# Mutating a minibinder against a PLD phosphodiesterase domain

The target was a PLD phosphodiesterase domain-containing protein from an Omnitrophica bacterium, possibly just one domain of it, and the binder was a 79-residue miniprotein. Every structure and binding verdict here came from computation, not experiment.

Target sequence: MALTKNRLPVGDWLTGAIKPNQVNVGTTPTPLPTTALNHRRSIIVYNNGSNTVYLGDANVTVGNGLPMPPGGSYSFKLDVGVVLYGVVASGTEDVRILEGS

Starting binder: EDEVKEIVLPVENKKHELSLIFKIMKVDGEYEVEVTLKHKDGKKSPLPELNQIFDSEEEAEESILKMYEVLKLLFEPYQ

Predicted structure:
């Protein structure tokens, strides 16, 4: 690592591609998004639904996932090779996604 | 380390009453912007991967407006 502070200039995520997306997350682990932005470096996920969405990897469950309550959001530093998944206890929930490269 | 300004901008969303909070803090001669999504019920979602540092308060404020327009793509899905 070249710099200890690693403070990036203004618009690091604004100087790359920005891609919004929507996924209906069901009771089986659902990838967020279905097709990742090329060279993605970060992702923001937002639960536009009415019930909690649980975040994790391909093996996520409602018992082990990171809960994202209705109206809640998370940001992650997440390269394209890492796939984020969501799962719900029943039905489906509307999850919105913003990727930056 | 000192909070310089807090800018609260509305989010138009039919399902959730949200707003975006942008805090400008002066740290070691630089201006750091912290971004938080706030729900009406008081719950907050910090979005630290969006935090940015600027050389001036004016640059921070200009960037906040640009960031706000981009974040609407995520939080205003019916527009």
């Amino acid at each position: 690592m070249a710099l200890t502070k690693n403070r990036l200039p203004v618009g690091d995520w604004l100087t790359g591609a920005i891609k919004p997306n929507q996924v209906n997350v069901g009771t089986t682990p659902t990838p967020l998004p279905t097709t990742a932005l090329n060279h993605r470096r970060s992702i923001i996920v937002y639960n536009n639904g009415s019930n909690t969405v649980y975040l994790g990897d391909a093996n996520v469950t409602v018992g082990n996932g990171l809960p994202m309550p209705p109206g809640g959001s998370y940001s992650f530093k997440l390269d394209v090779g890492v796939v984020l998944y969501g799962v719900v206890a029943s039905g489906t929930e509307d999850v919105r996604i913003l990727e930056g490269s | 380390e000192d909070e310089v300004k807090e800018i609260v901008l509305p989010v138009e969303n039919k399902k959730h009453e949200l707003s975006l909070i942008f805090k400008i803090m002066k740290v070691d001669g630089e201006y750091e912007v912290e971004v938080t999504l706030k729900h009406k019920d008081g719950k907050k979602s910090p979005l630290p991967e969006l935090n940015q540092i600027f050389d001036s308060e004016e640059e921070a404020e200009e960037s906040i407006l640009k960031m706000y327009e981009v974040l609407k793509l995520l939080f205003e899905p019916y527009q």

The binder lay across a target surface built mainly of strands. Its helix set L74 among target I44, Y46, R96, I97 and L98, with F75 against target Y46 and S73. Binder N13 hydrogen-bonded to target Y46 and N48. Along another edge, a binder loop ran beside target S73 to K77, with L47 resting on that strand, E49 making a backbone hydrogen bond to target S75, and L50 reaching target W13 and I44.

Each step mutated the binder and was compared with the parent sequence, the best design up to that point.

## Step 1: E49→K, L50→F, F54→W, L74→H

Our calculations indicated that these mutations strongly disfavored complex formation. No reliable pose emerged. Lysine at 49 may have put like charges together near target K77, while histidine at 74 brought a polar ring to a largely hydrophobic patch. Either could have contributed, and the parent sequence stayed.

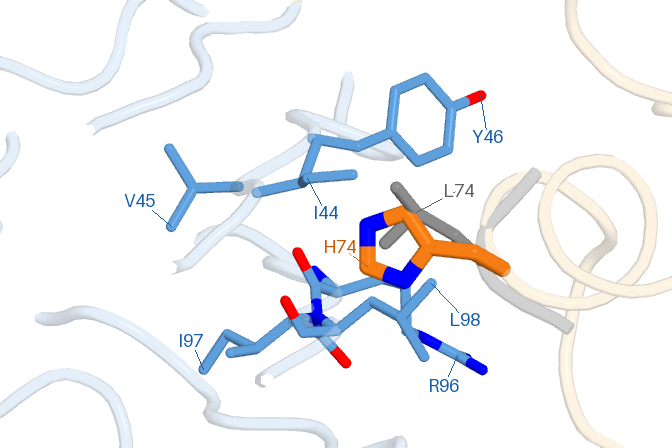
L74→H, overlaid on the earlier pose near target I44, Y46 and L98, with the old side chain gray, the new one orange and target residues blue. The close-ups each come from a single predicted structure, whose polar contacts are dashed; some don't hold up in repeat predictions, and the text doesn't count them.

## Step 2: L50→W, F54→I, M67→F

The predicted binding verdict on this trio was very unfavorable. W50 lay against target V10 and L14, whereas leucine had met W13 and I44, and F67 now leaned on target W13. Position 54 stayed clear of the target. Binder L47 lost its hold on target S73 to S75, suggesting that the larger rings displaced the loop.

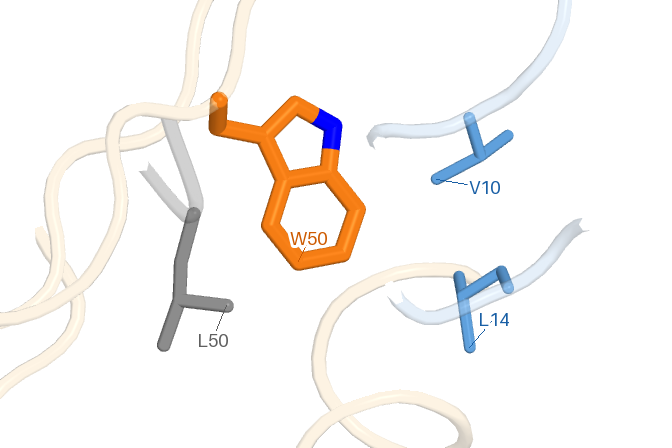
L50→W beside target V10 and L14, with the old binder overlaid on the new pose.

## Step 3: L37→Y, M67→A, L74→A, F75→I

This set was likely a major setback for binding. The model could not place the binder with confidence. Alanine would fill little of the space L74 had occupied, and isoleucine removed the aromatic ring beside target Y46, so thinner helix packing was a plausible cause.

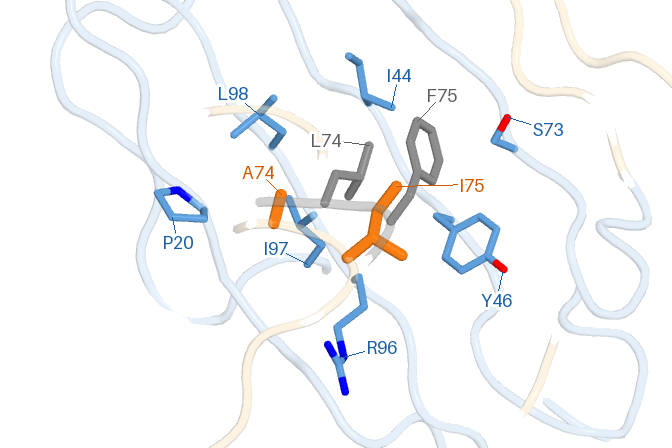
L74→A and F75→I with target I44, Y46, S73 and L98.

## Step 4: E49→H, L71→M, P77→H

Against the parent sequence, the computed binding outcome was a large loss. The complex had no dependable geometry. E49 had lain along target S75, F76 and K77, P77 had touched target R96, and L71 had only grazed the target. Losing the negative charge near K77 may have mattered, though it was not tested alone.

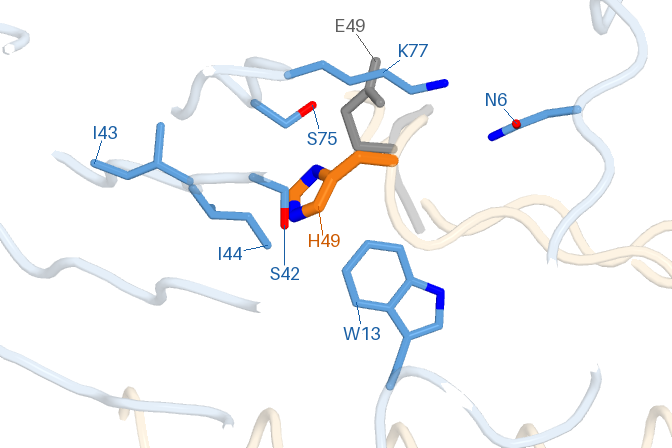
E49→H with target W13, I44, S75 and K77.

## Step 5: M67→V, L73→Y, P77→N

Our calculations indicated that these changes disfavored association. Y73 made fuller contact with target P20 than leucine had, but V67 gave up a faint touch on target W13, and N77 only brushed target R96 and N48. The added aromatic contact apparently did not repay what was lost.

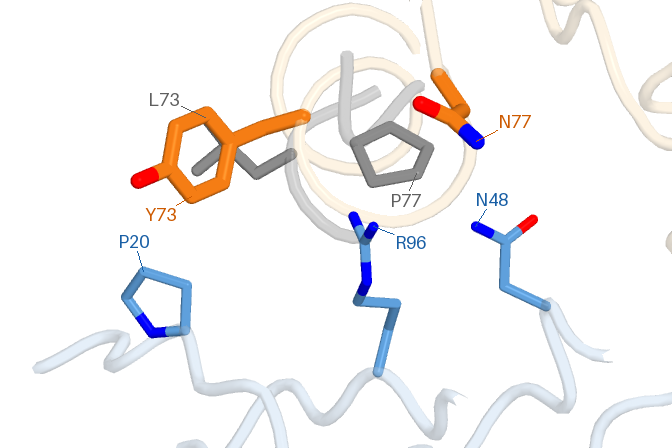
P77→N and L73→Y with target P20, N48 and R96.

## Step 6: N13→D, E49→V, L50→M

Here the modelled binding verdict was strongly unfavorable. No trustworthy pose was found. Aspartate lacks the amide donor that N13 could offer in its bonds to target Y46 and N48, and valine removed the charge near target K77. Methionine preserved the greasy character of position 50, but its own effect could not be separated.

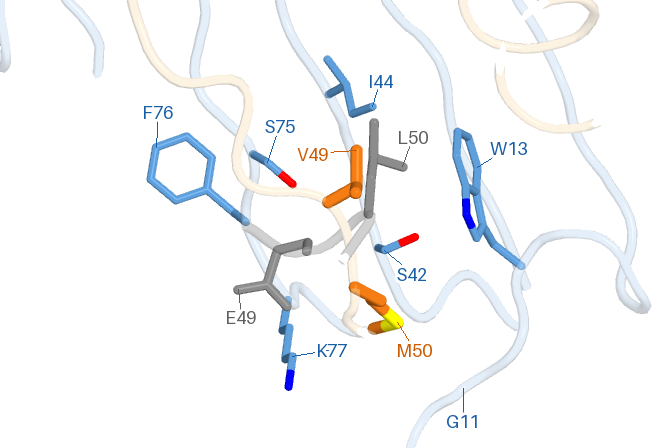
E49→V and L50→M with target W13, I44, S75 and K77.

## Step 7: L47→V, L50→E, F54→T, L73→H

These mutations probably set binding back a long way. The binder's placement became uncertain. Valine shortened the side chain lying on target S73 to S75, and glutamate put a charge where L50 had met target W13 and I44. Burying a carboxylate against such nonpolar groups is usually costly.

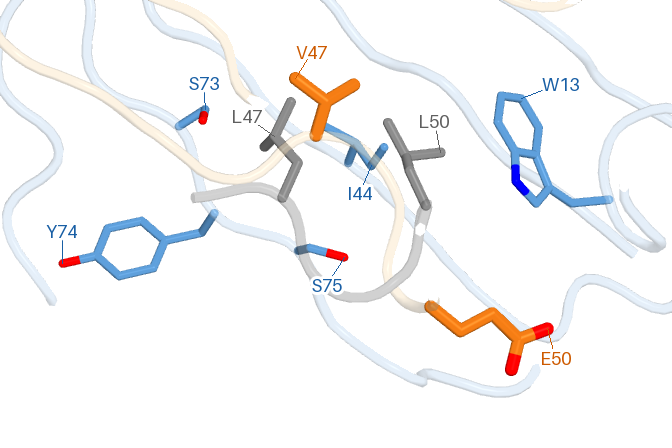
L47→V and L50→E with target W13, I44 and S73 to S75.

## Step 8: K38→E, H39→D, L74→V, F75→L

Relative to the parent sequence, the predicted binding outcome was a loss. V74 kept target I97 and L98 and gained P20, but no longer reached I44, Y46 or R96. L75 held target Y46 while losing S73, and neither new acidic residue engaged the target. Shrinking two neighboring helix residues together may have loosened the fit.

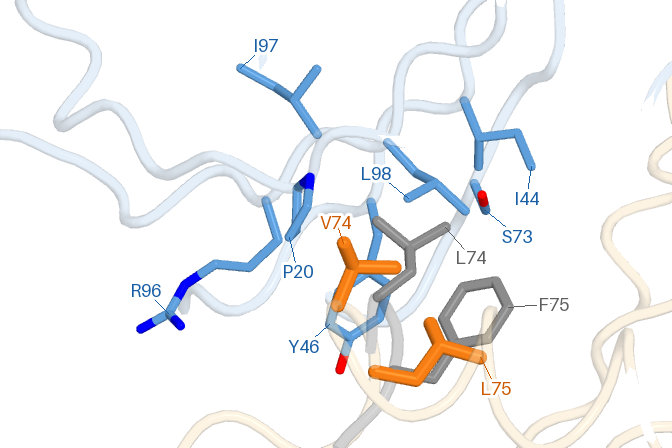
L74→V and F75→L with target P20, I44, Y46, S73 and L98.

## Step 9: L71→H, F75→S, Y78→F

The calculations had this combination weighing heavily against complex formation. They settled on no convincing pose. L71 had been marginal and Y78 had made no lasting contact, leaving the small, polar serine in place of F75, beside target Y46, as the most obvious suspect.

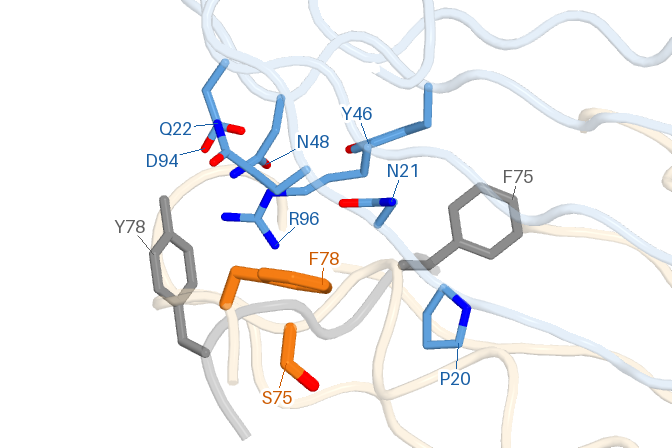
Y78→F and F75→S with target Q22, Y46 and R96.

## Step 10: E49→Y, F54→I, P77→N

For these three, the computed binding verdict was sharply unfavorable. The docking could not be trusted. N77 had still allowed a pose in step 5, as had I54 in step 2, which cast some suspicion on the bulky, neutral tyrosine replacing E49 beside target K77.

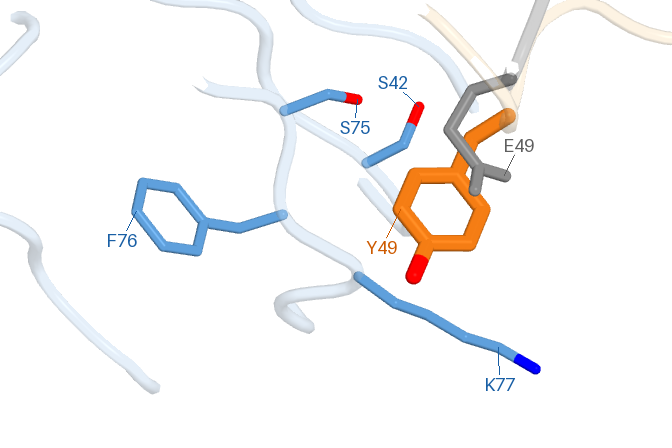
E49→Y with target S75, F76 and K77.

## Step 11: N13→G, L18→A, V70→I, F75→L

This group was likely a severe setback for binding. No well-defined complex resulted. Binder N13, L18 and F75 had all met target Y46, so trimming them together probably stripped much of its support. The extra carbon at 70, near target W13 and I18, could not be judged separately.

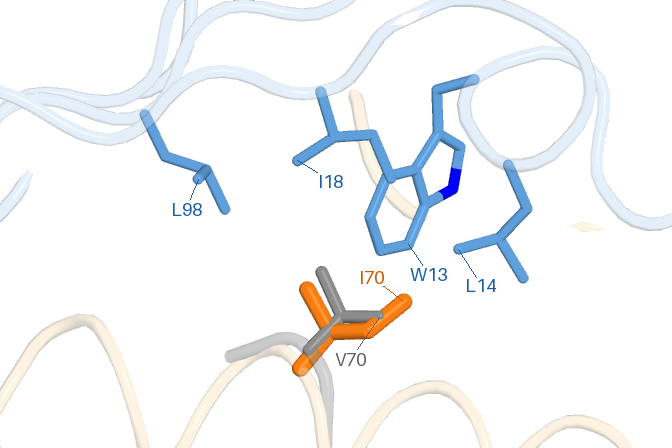
V70→I near target W13, L14, I18 and L98, with the variant overlaid on the earlier pose.

## Step 12: E30→Y, E32→L, E49→L, L50→I

Compared with the parent sequence, binding was predicted to suffer a large loss. Y30 gave up the salt bridge to target R7. L49 left target S75 to K77 for W13, I50 lost steady contact altogether, and binder L47 came off its target strand. As in step 2, the loop seemed to have slipped out of position.

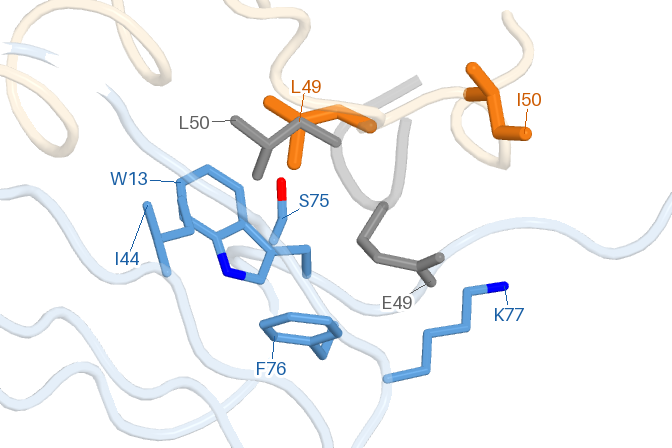
E49→L and L50→I with target W13, I44, S75 and K77.

## Step 13: L50→M, Q52→D, K66→E

Our calculations indicated that these mutations favored complex formation, and the variant became the parent sequence. M50 retained target W13 and I44. D52 hydrogen-bonded to the backbone of target V10, where glutamine had used G11, and E66 reached target L14, where lysine had made no lasting contact. Binder E49 also gained a backbone hydrogen bond to target W13. Flexible methionine may have let the loop settle, but the three mutations shared the credit.

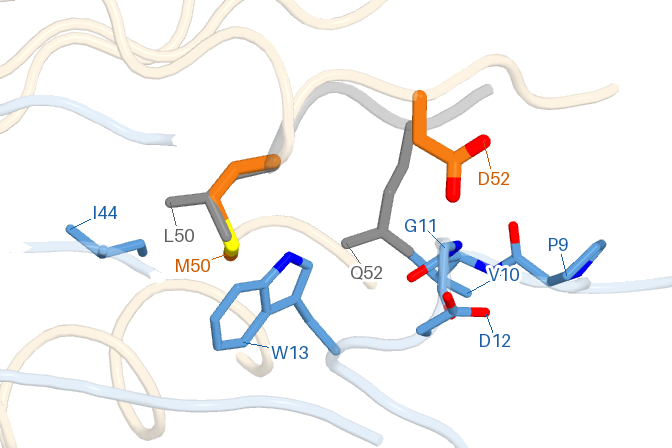
Q52→D and L50→M with target V10, G11, W13 and I44.

## Step 14: E30→K, D55→I, L74→I, F75→L

The predicted binding verdict on this set was unfavorable. I74 kept target I44, R96 and L98, gaining P20 but losing Y46 and I97, while L75 still met target Y46. Position 30 was already out of contact, and I55 only skimmed target L8. As in step 8, a β-branched residue at 74 paired with leucine at 75 seemed a poorer fit.

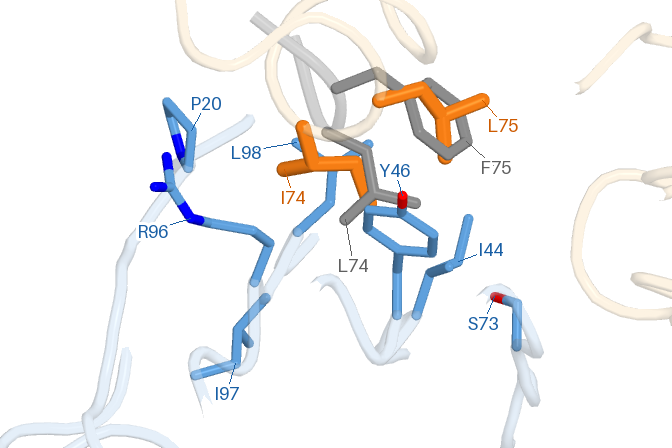
L74→I and F75→L with target P20, I44, Y46 and L98.

## Step 15: K15→Q, M50→V, L74→Y, F75→L

These changes likely dealt binding a heavy blow. The model offered no credible arrangement. K15 had hydrogen-bonded to target S50, and valine may have been too short to bridge target W13 and I44. Tyrosine was possibly too large for the space at 74, between target I44 and L98.

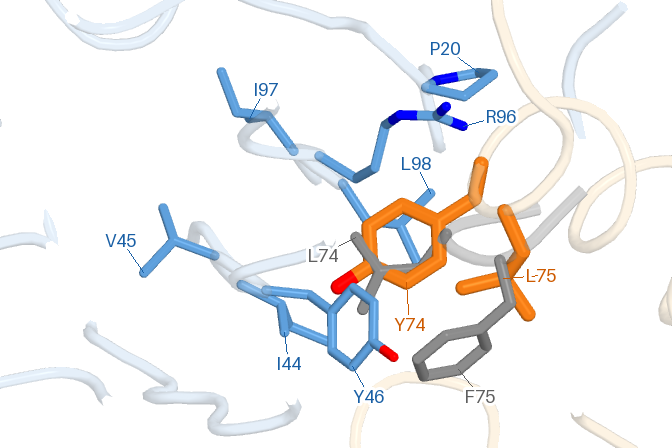
L74→Y and F75→L with target I44, Y46, R96 and L98.

## Step 16: E30→D, P48→S, E66→Y, L73→F

Set against the parent sequence, the modelled binding outcome was a large loss. Y66 added target V10 to its L14 contact, S48 made a backbone hydrogen bond to target S75, and D30 reached target K5. However, F73 had only a light hold on target L98, and binder L47 left target S73 and S75. Removing the proline may have let the loop shift.

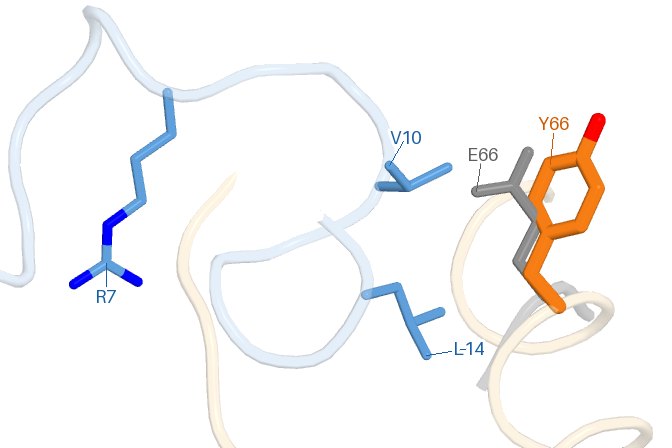
E66→Y with target R7, V10 and L14.

## Step 17: N13→H, E30→Q, H39→F

Our calculations indicated that this trio strongly disfavored the complex. The pose was again unresolved. Histidine may not have reproduced the geometry of N13's hydrogen bonds to target Y46 and N48, and phenylalanine added bulk where H39 had rested against target G71.

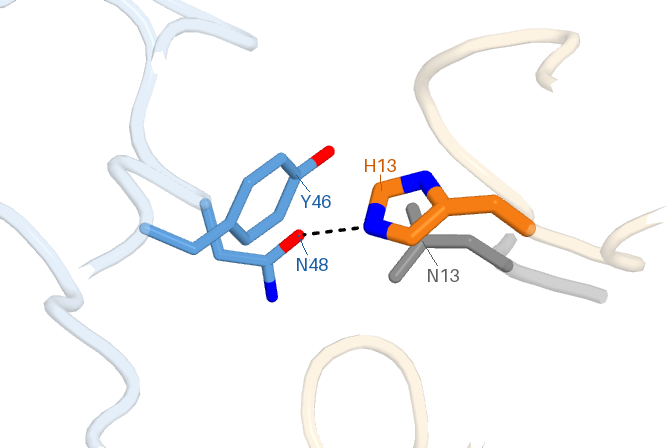
N13→H with target Y46 and N48.

## Step 18: D2→I, F54→L, L74→V, Y78→D

The computed binding verdict was favorable, and these mutations were carried forward. V74 held target I44, R96, I97 and L98, releasing Y46, while binder F75 regained target S73 and P77 returned to target R96. Unlike in step 8, valine had phenylalanine beside it, which may have made the difference. I2 lay away from the target, L54 gave up target V10 and D78 lost target Q22, so the contacts did not fully explain the gain.

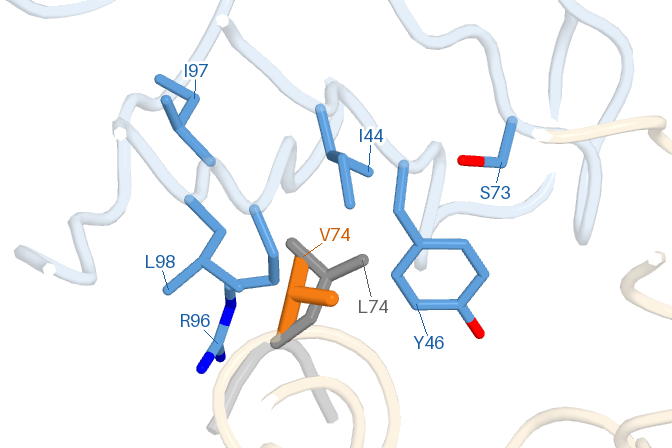
L74→V with target I44, Y46, R96, I97 and L98.

## The resulting design

The best design came from step 18 and carried D2→I, L50→M, Q52→D, F54→L, K66→E, L74→V and Y78→D. It was predicted to bind far better than the start, with a confidently modelled interface.

Final binder: EIEVKEIVLPVENKKHELSLIFKIMKVDGEYEVEVTLKHKDGKKSPLPEMNDILDSEEEAEESILEMYEVLKLVFEPDQ

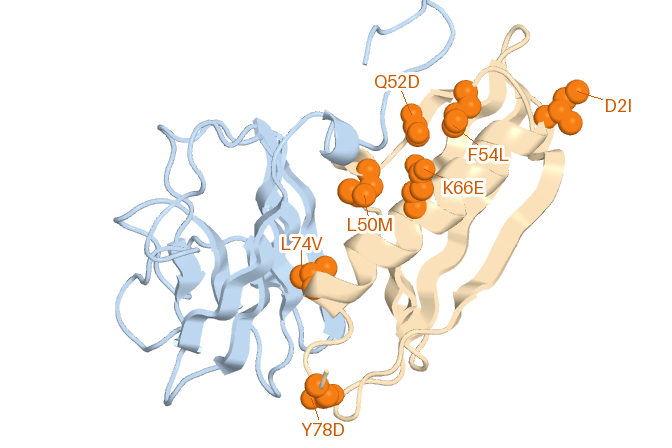
The whole final complex, with the target pale blue, the binder pale orange and side chains that differ from the start as orange spheres.

## What this target wants

The predictions favored a compact aliphatic residue at binder position 74, valine or leucine, against target I44 and R96 to L98. Beside it they favored phenylalanine at 75, covering target Y46 and S73, and proline at 77. Asparagine at 13 supplied hydrogen bonds to target Y46 and N48, with binder L18 and L37 also supporting that tyrosine.

Along target S73 to K77, they favored keeping binder S45, L47, P48 and E49 in place, followed by methionine or leucine at 50 to reach target W13 and I44. Binder D52 and E66, near target V10 and L14, accompanied one of the gains.

Every variant that replaced N13, E49, F75 or P77 was predicted to bind less well, as was every one with an aromatic, charged or β-branched residue at 50, or with alanine, histidine or tyrosine at 74. Because mutations always came in groups, these were trends and not isolated effects. New contacts did not appear to compensate when the loop around L47 lost its seat on the target strand.